# Tuning a minibinder against ribonuclease P protein

The target is the ribonuclease P protein component from a Flavobacteriales bacterium.

Target sequence: MELNYVFPKSEKLTHQKLFDVLFKTGNRAFQYPVLAIWSYADLQHDVRAQIGFSAPKKHFKKAHDRNRIKRWIRESYRTQSGDLKNTLLQKNKQIVIHFITVKNDNISFDLIQPKIKLLLNEITEQVMNAE

Starting binder: SDEEEQAAFEKEQEEKEEGLGGEKRARVRQIRSDLVDVFEERTGLESVEARRLMRFFVRESMKQVIAQ

Here is the predicted structure of the unmutated complex.
């Protein structure tokens, strides 16, 4: 049991490496006011996709606002990612997706949910068309 | 070079903004500022790849605002 604390350090390095690849060579999808950057990755065996989120602190200064938007994106992803995950499973691929929100005065779950659906469709199409 | 790409990008942005109404112009400027802030925070904008990615999303955001 105690022989595995090197494993958590290795996970940190792996996550940092995936993050670097994502921002250097990541594939792109955009549905204002949300953009996505994604890349293939080596993840845990039973994980098809891993997601992350950023919002600029300049216009989302309160942490609760940023956390609320993050929850909306995660819920939208959770309920709408089935087709993407099925496509990834069929192709035996794994991805990481980073969502970034830009300013929109009317950001709400009703705005975010359909935009995430469109982004997932774009990503799914990109995965289907990749060779 | 990246410096030439950045200069061309800035000129392109200025020219496209000149053709927009005030509300759309303000929106594209704010979105660009937000994207610069995000990419500075996440990457430092120190690599050519990060700057190219940021410019890509700025262009895409402008296209979508213009089409509205």
């Amino acid at each position: 049991m105690e022989l595995n604390y090197v494993f958590p350090k290795s996970e940190k390095l792996t996550h940092q490496k995936l993050f670097d690849v994502l921002f250097k060579t990541g594939n792109r999808a955009f549905q204002y006011p949300v953009l996505a950057i994604w890349s293939y990755a080596d993840l845990q065996h039973d994980v098809r996709a891993q997601i992350g989120f950023s919002a600029p602190k300049k216009h989302f200064k309160k942490a609760h606002d940023r956390n609320r938007i993050k929850r909306w994106i995660r819920e939208s992803y959770r309920t709408q990612s089935g087709d993407l995950k099925n496509t990834l499973l069929q192709k035996n691929k794994q991805i990481v997706i980073h969502f970034i929100t830009v300013k929109n005065d009317n950001i709400s779950f009703d705005l975010i949910q359909p935009k995430i659906k469109l982004l997932l469709n774009e990503i799914t199409e990109q995965v289907m068309n990749a060779e | 070079s990246d410096e030439e790409e950045q200069a061309a990008f800035e000129k392109e942005q200025e020219e496209k903004e000149e053709g927009l109404g005030g509300e759309k112009r303000a929106r594209v400027r704010q979105i660009r500022s937000d994207l610069v802030d995000v990419f500075e925070e996440r990457t430092g904008l120190e690599s050519v790849e990060a700057r190219r990615l940021m410019r890509f999303f700025v262009r895409e955001s402008m296209k979508q605002v213009i089409a509205q």

All structures and binding effects here are computed rather than measured, so they may be mistaken.

## The H59 loop and the binder's tail

The first mutant is S33N/D34E. Binder S33 hydrogen-bonds to target K58, while D34 rests on target P56, H59 and V102 and hydrogen-bonds to H59 and the K103 backbone. With both substitutions present, predicted binding appears essentially unaffected, so the starting design remains the baseline. Those hydrogen bonds disappear, but binder D37 gains a salt bridge to target K58 and a hydrogen bond to H59, which may compensate.

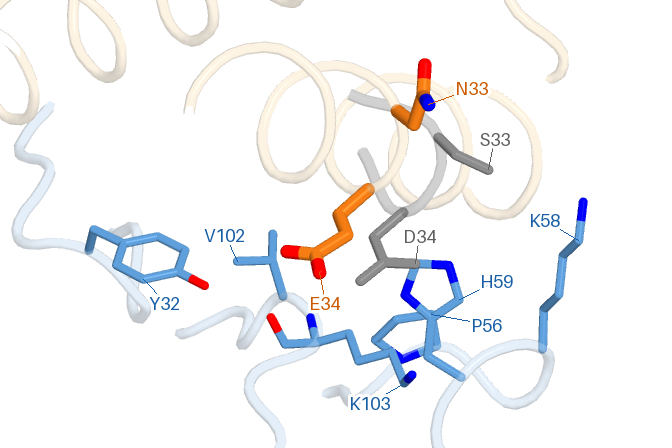
S33N/D34E, with old side chains in gray, new ones in orange, and target residues including K58, H59 and K103 in blue. Throughout, dashed lines are the polar contacts of just the one model drawn; the description keeps to bonds found in a majority of the models.

Q30V/E60D changes binder Q30, which hydrogen-bonds to target H59 and leans on K103, and E60, which grazes target F30. Carrying this pair, the binder is predicted to interact far more weakly than the baseline. No reliable pose emerges, so the damage cannot be traced to either substitution.

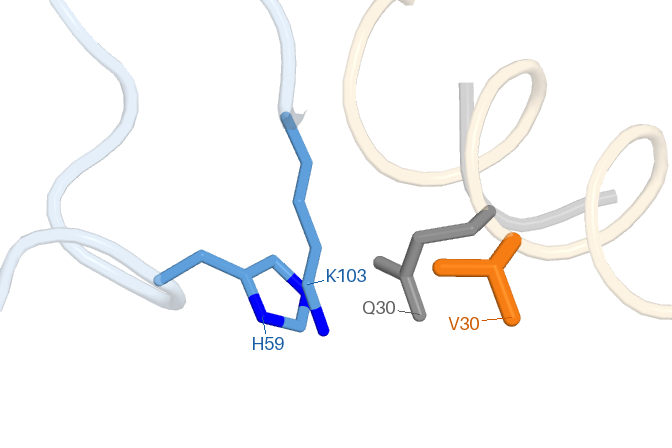
Q30V overlaid on the baseline pose, beside target H59 and K103.

Q68I replaces the binder's C-terminal residue, which only brushes target Y32. The resulting binder is expected to be about as tight as the baseline, and Q68 stays. Binder I68 and V65 both settle against target Y32, but packing so near the chain end may be worth little.

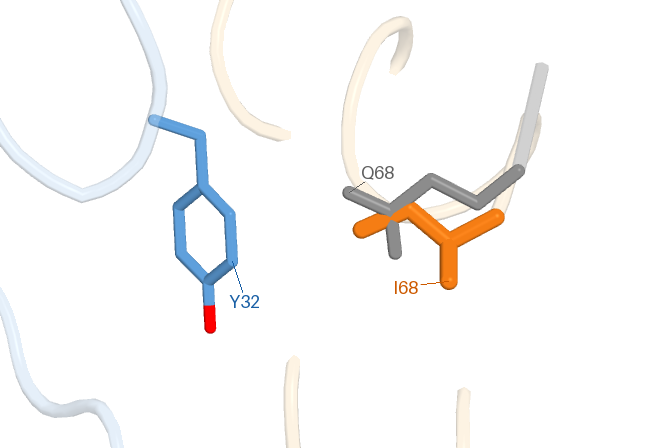
Q68I next to target Y32.

## Helix 2, from target P56 to F23

D34L/F39D removes the binder's aspartate at target H59 and K103, along with the phenylalanine lying against target F23. With these substitutions, predicted affinity falls sharply, and the binder cannot be placed with confidence. Lost hydrogen bonds and a charge beside an aromatic ring are both plausible causes.

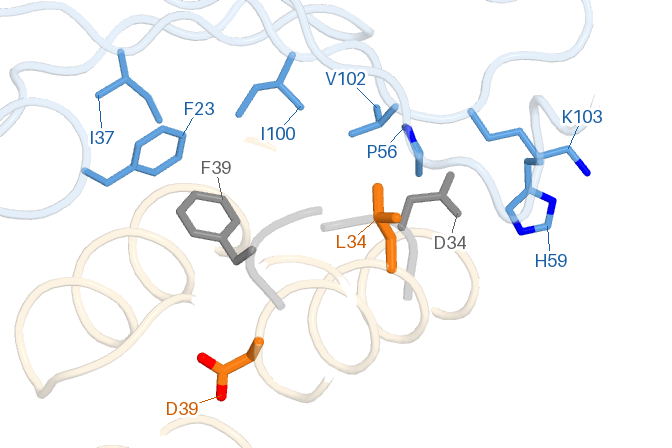
D34L/F39D overlaid on the baseline pose, near target F23, P56, H59 and V102.

V38I enlarges a binder residue seated on target P56 and I100. Set against the baseline, its modelled binding is roughly equivalent, and valine is kept. I38 touches the same partners, suggesting that the extra carbon fits but adds little.

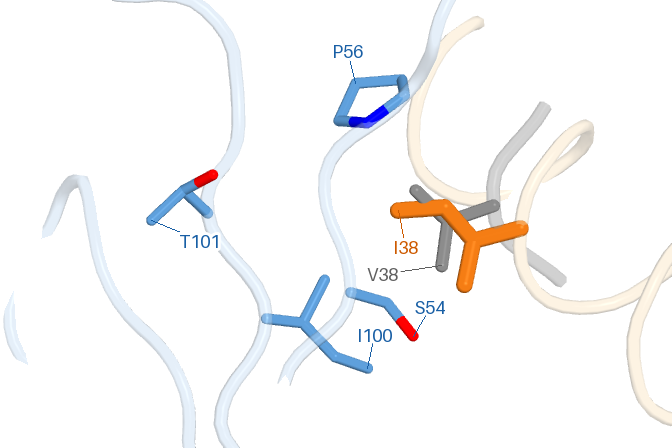
V38I among target S54, P56, I100 and T101.

## Around target R28, F30 and K58

A50M/L53N alters helix 3, where binder A50 grazes target F23 and L53 lies against target F23, R28 and I37. This mutant is predicted to associate with the target far more readily, and it becomes the baseline. The pose shifts: M50 has no lasting contact, while N53 hydrogen-bonds to target R28 and the F23 backbone. Binder D37 also gains a salt bridge to target K58. A small amide may suit these polar groups better than leucine does, although this pair alone cannot assign the credit.

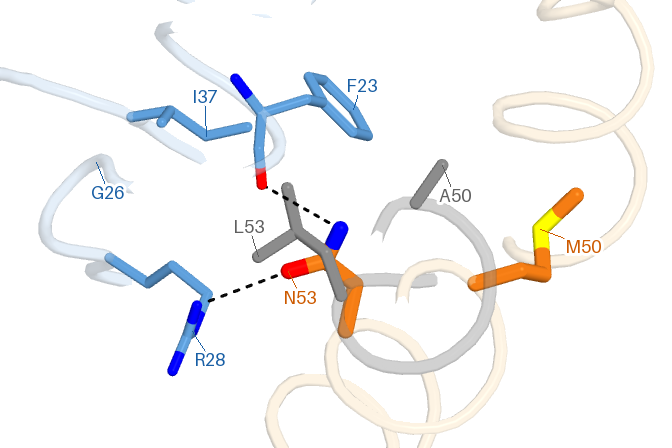
A50M/L53N with target F23, G26, R28 and I37.

E60P/Q64M replaces binder E60, now against target F30, and Q64, which hydrogen-bonds to the backbone of target F30 and Y32. In their presence, computed binding appears greatly diminished. There is no dependable pose to inspect. Proline probably disrupts helix 3, and methionine cannot reproduce the amide's hydrogen bonds.

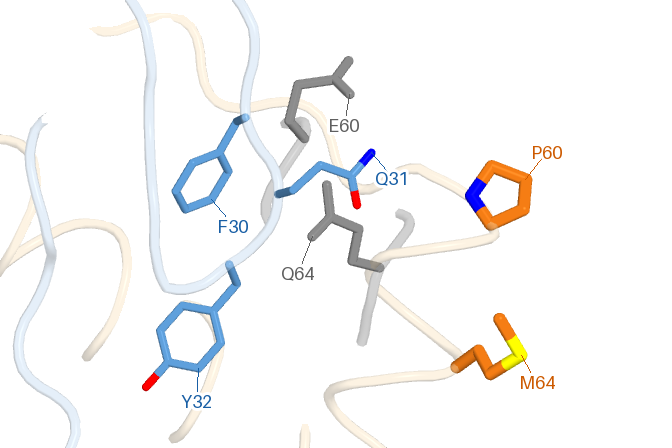
E60P/Q64M overlaid on the baseline pose, beside target F30, Q31 and Y32.

D37W changes the binder aspartate that forms a salt bridge with target K58 and a hydrogen bond with H59. Carrying tryptophan, the binder makes a much weaker predicted interaction than the baseline. The pose moves, and W37 lies on target P56 and K57. The ring apparently cannot replace a negative charge beside this lysine-rich loop.

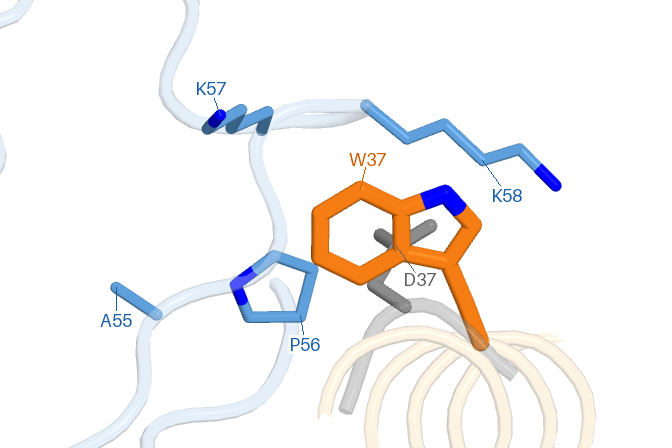
D37W near target P56, K57 and K58, with the old binder overlaid on the new pose.

In L35S/F56L, the old binder L35 lightly touches target F30, L35 and V102, and F56 rests on target R28 and A29. The result is predicted to be a far looser binder, with no trustworthy pose. Serine could weaken helix 2, or the missing ring could matter, but the two effects cannot be separated.

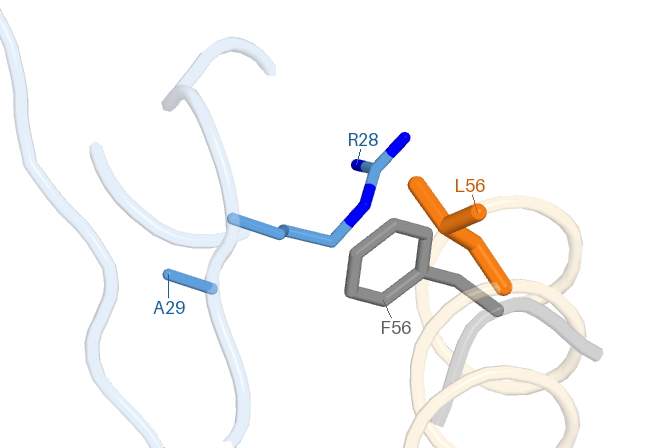
F56L overlaid on the baseline pose, by target R28 and A29.

## The V102 loop and the F23 patch

D34Y replaces a binder aspartate that currently sits against target H59, V102 and K103. With tyrosine, predicted affinity rises, and this becomes the baseline. In a shifted pose, Y34 also reaches target P56, T101 and N104 and hydrogen-bonds to the K103 and N104 backbone. Broader coverage of the loop may explain the gain, though the shift itself could contribute.

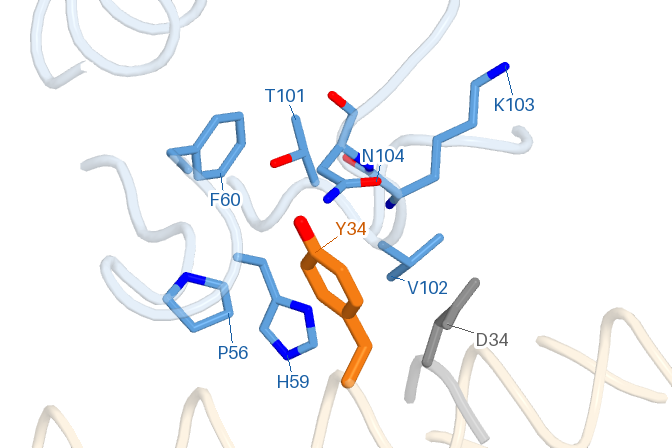
D34Y among target P56, H59 and T101 through N104.

N53L restores the binder's original leucine at a position that now only skims target K24. Compared with the baseline, its computed binding is far worse, and no convincing pose is found. This single substitution shows that the predictions favor N53 over leucine even with M50 present. The sparse contacts of N53 do not explain why.

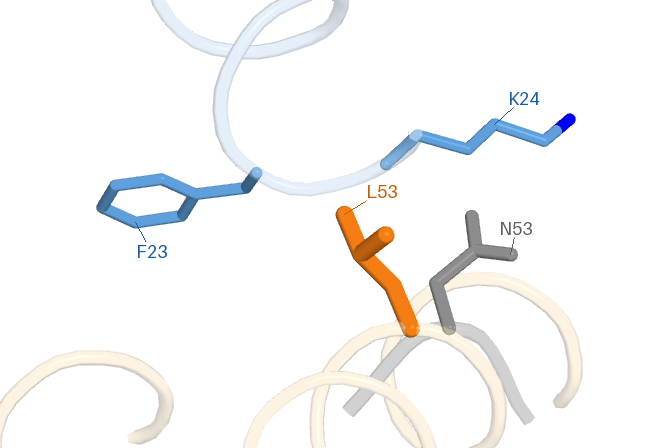
N53L overlaid on the baseline pose, near target F23 and K24.

F39M/E60Y changes binder F39, against target F23, and E60, now against target R28. The mutant is expected to associate far less readily than the baseline. Both new residues keep those partners, so the contacts leave the loss unexplained. Ring-to-ring packing at target F23, or an opposite charge near R28, may matter more than contact alone.

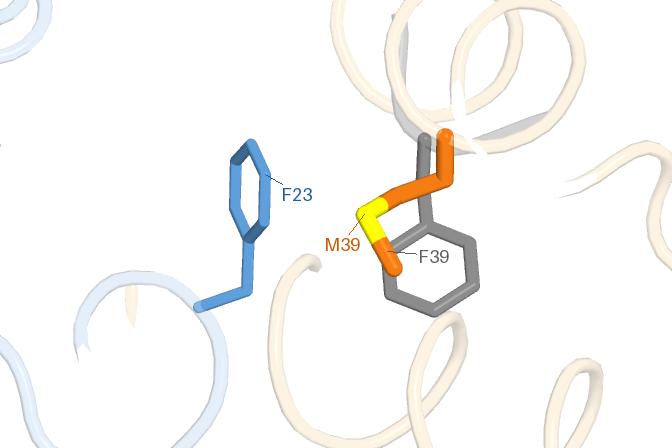
F39M beside target F23.

R27M/Y34D replaces binder R27, which lies on target Y32, and takes the tyrosine out of the target's V102 loop. With both present, predicted binding appears about unchanged, and the baseline stays. M27 still meets target Y32, while D34 hydrogen-bonds to target H59 and the K103 backbone. Binder Q30 also regains its bond to H59, so this polar network may stand in for the ring.

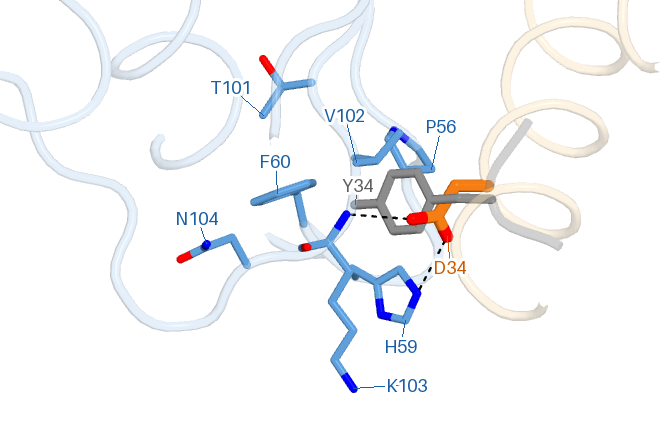
Y34D with target P56, H59, V102 and K103.

L35A/F57L shrinks binder L35, in glancing contact with target L35, I100 and V102, and F57, which nestles against target F23, I37 and I100. Carrying both, the binder has a far weaker modelled interaction and no reliable placement. Trimming two hydrophobic side chains may leave the center of the interface underfilled.

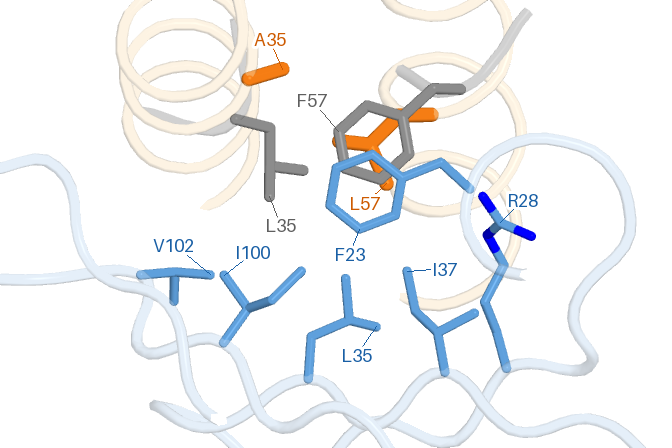
L35A/F57L overlaid on the baseline pose, among target F23, L35, I37 and I100.

Y34F/F57W removes the hydroxyl from binder Y34, which bonds to the target K103 and N104 backbone, and enlarges F57 on the F23 patch. The resulting binder is predicted to be much looser than the baseline. F34 keeps target H59, V102 and K103 but makes no hydrogen bonds, and W57 touches target L35 in place of I37. Either the lost bonds or the bulkier ring could be responsible.

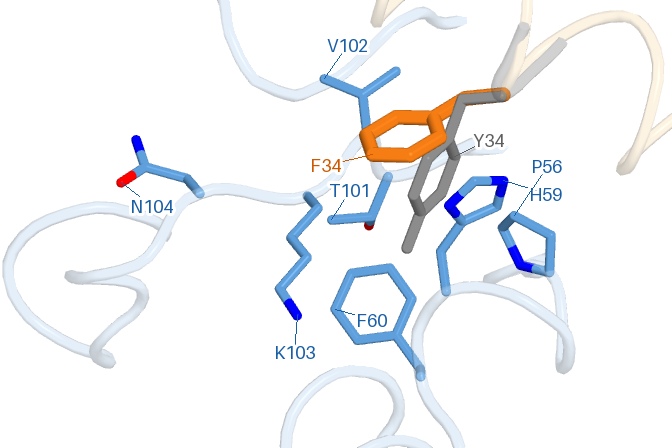
Y34F beside target H59, V102, K103 and N104.

Y34V/F56Q replaces the same loop-binding tyrosine and binder F56, now resting on target K24. Predicted affinity stays about where it was, so neither is kept. V34 contacts target P56, H59 and V102, and Q56 has no steady partner. New contacts from binder S33 to target H59 and from binder V38 to target F23 may offset the losses. Neither ring seems indispensable.

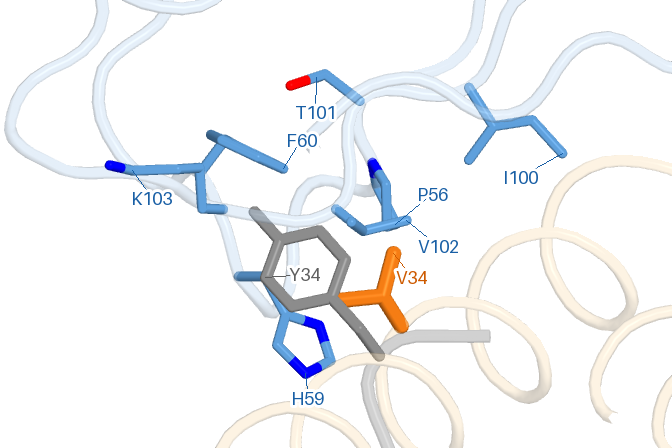
Y34V among target P56, H59, I100 and V102.

## The R28 strand and the flanking contacts

Y34D/Q64L again exchanges the binder's tyrosine at the V102 loop, and also replaces Q64, which now leans on target R28. The mutant is predicted to associate more readily and becomes the baseline. D34 hydrogen-bonds to target H59 and the K103 backbone, while L64 spreads across target R28, A29 and F30. Since Y34D gives no gain alongside R27M, leucine packing on this strand is the likelier contributor, though Q64L is not tested alone.

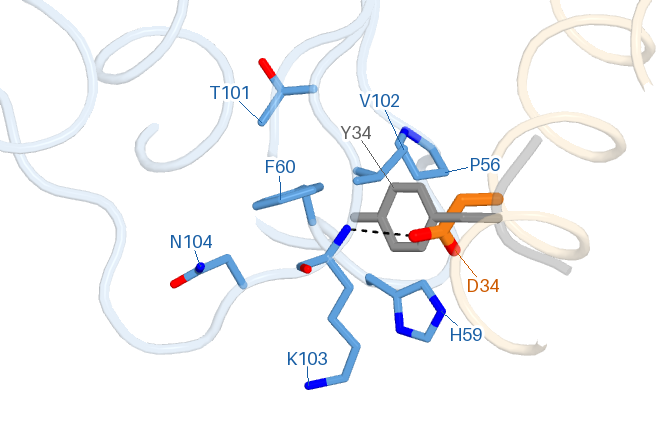
Y34D near target P56, H59, V102 and K103.

L64E puts a charge where binder L64 covers target R28, A29 and F30. Judged against the baseline, its predicted binding is far worse. E64 touches target Y32 instead, and binder E60 and S61 both lose contact with target R28. This stretch of strand seems to prefer a nonpolar partner at position 64, despite the nearby arginine.

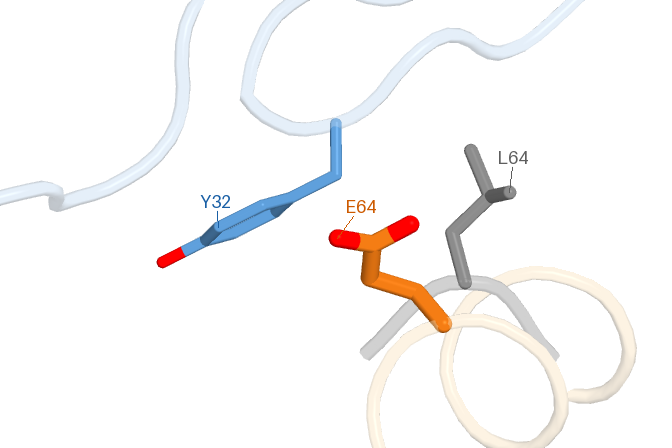
L64E by target Y32, with the old binder overlaid on the new pose.

R27L/R42L replaces two binder arginines: R27 lies on target Y32, and R42 lies on target F19 and F23, with a backbone hydrogen bond to target Q16. In their presence, modelled binding appears largely unaffected, and the baseline is retained. The leucines keep the aromatic partners, suggesting that the arginines contribute mainly through packing rather than charge.

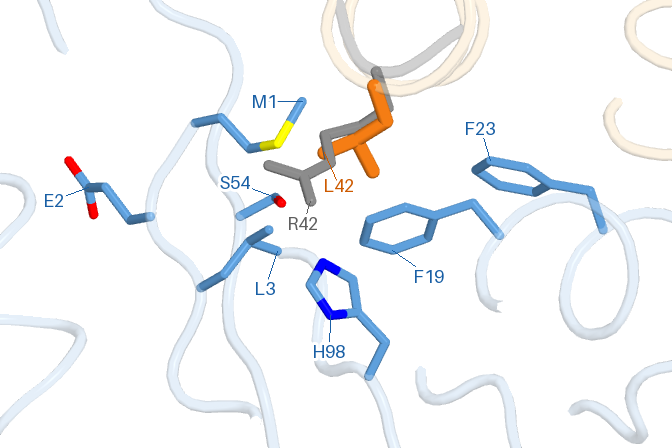
R42L with target residues including L3, F19 and F23.

## What this target wants from a binder

The best design carries A50M/L53N/Q64L, with position 34 back at aspartate. It is predicted to bind far better than the start, and its interface is modelled with confidence.

Final binder: SDEEEQAAFEKEQEEKEEGLGGEKRARVRQIRSDLVDVFEERTGLESVEMRRNMRFFVRESMKLVIAQ

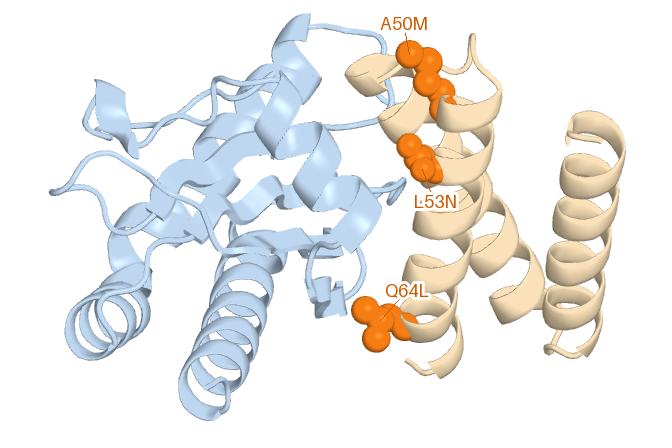
The whole final complex, with the target in pale blue, the binder in pale orange and side chains that differ from the start as orange spheres.

The predictions favor a hydrophobic center, with binder L35, V38, F39 and F57 covering target F23, L35, I37, P56 and I100. Isoleucine is tolerated at 38. Positions 35, 39 and 57 are safest left alone, although their substitutions all come in pairs.

Along binder helix 3, the predictions favor asparagine over leucine at 53, even though it makes no steady contact in the final model, and leucine at 64 against the target's R28 to F30 strand. E60 is worth keeping, since every pair that changes it fares much worse.

At the target's loops, they favor aspartate at binder 37 near K58, with Q30 and D34 hydrogen-bonding to target H59. Tyrosine is a good alternative at 34, while positions 27, 42 and 68 accept aliphatic residues. The clearest things to avoid are tryptophan at 37, leucine at 53 and glutamate at 64. Proline within helix 3 and a charge at 39 are also likely liabilities.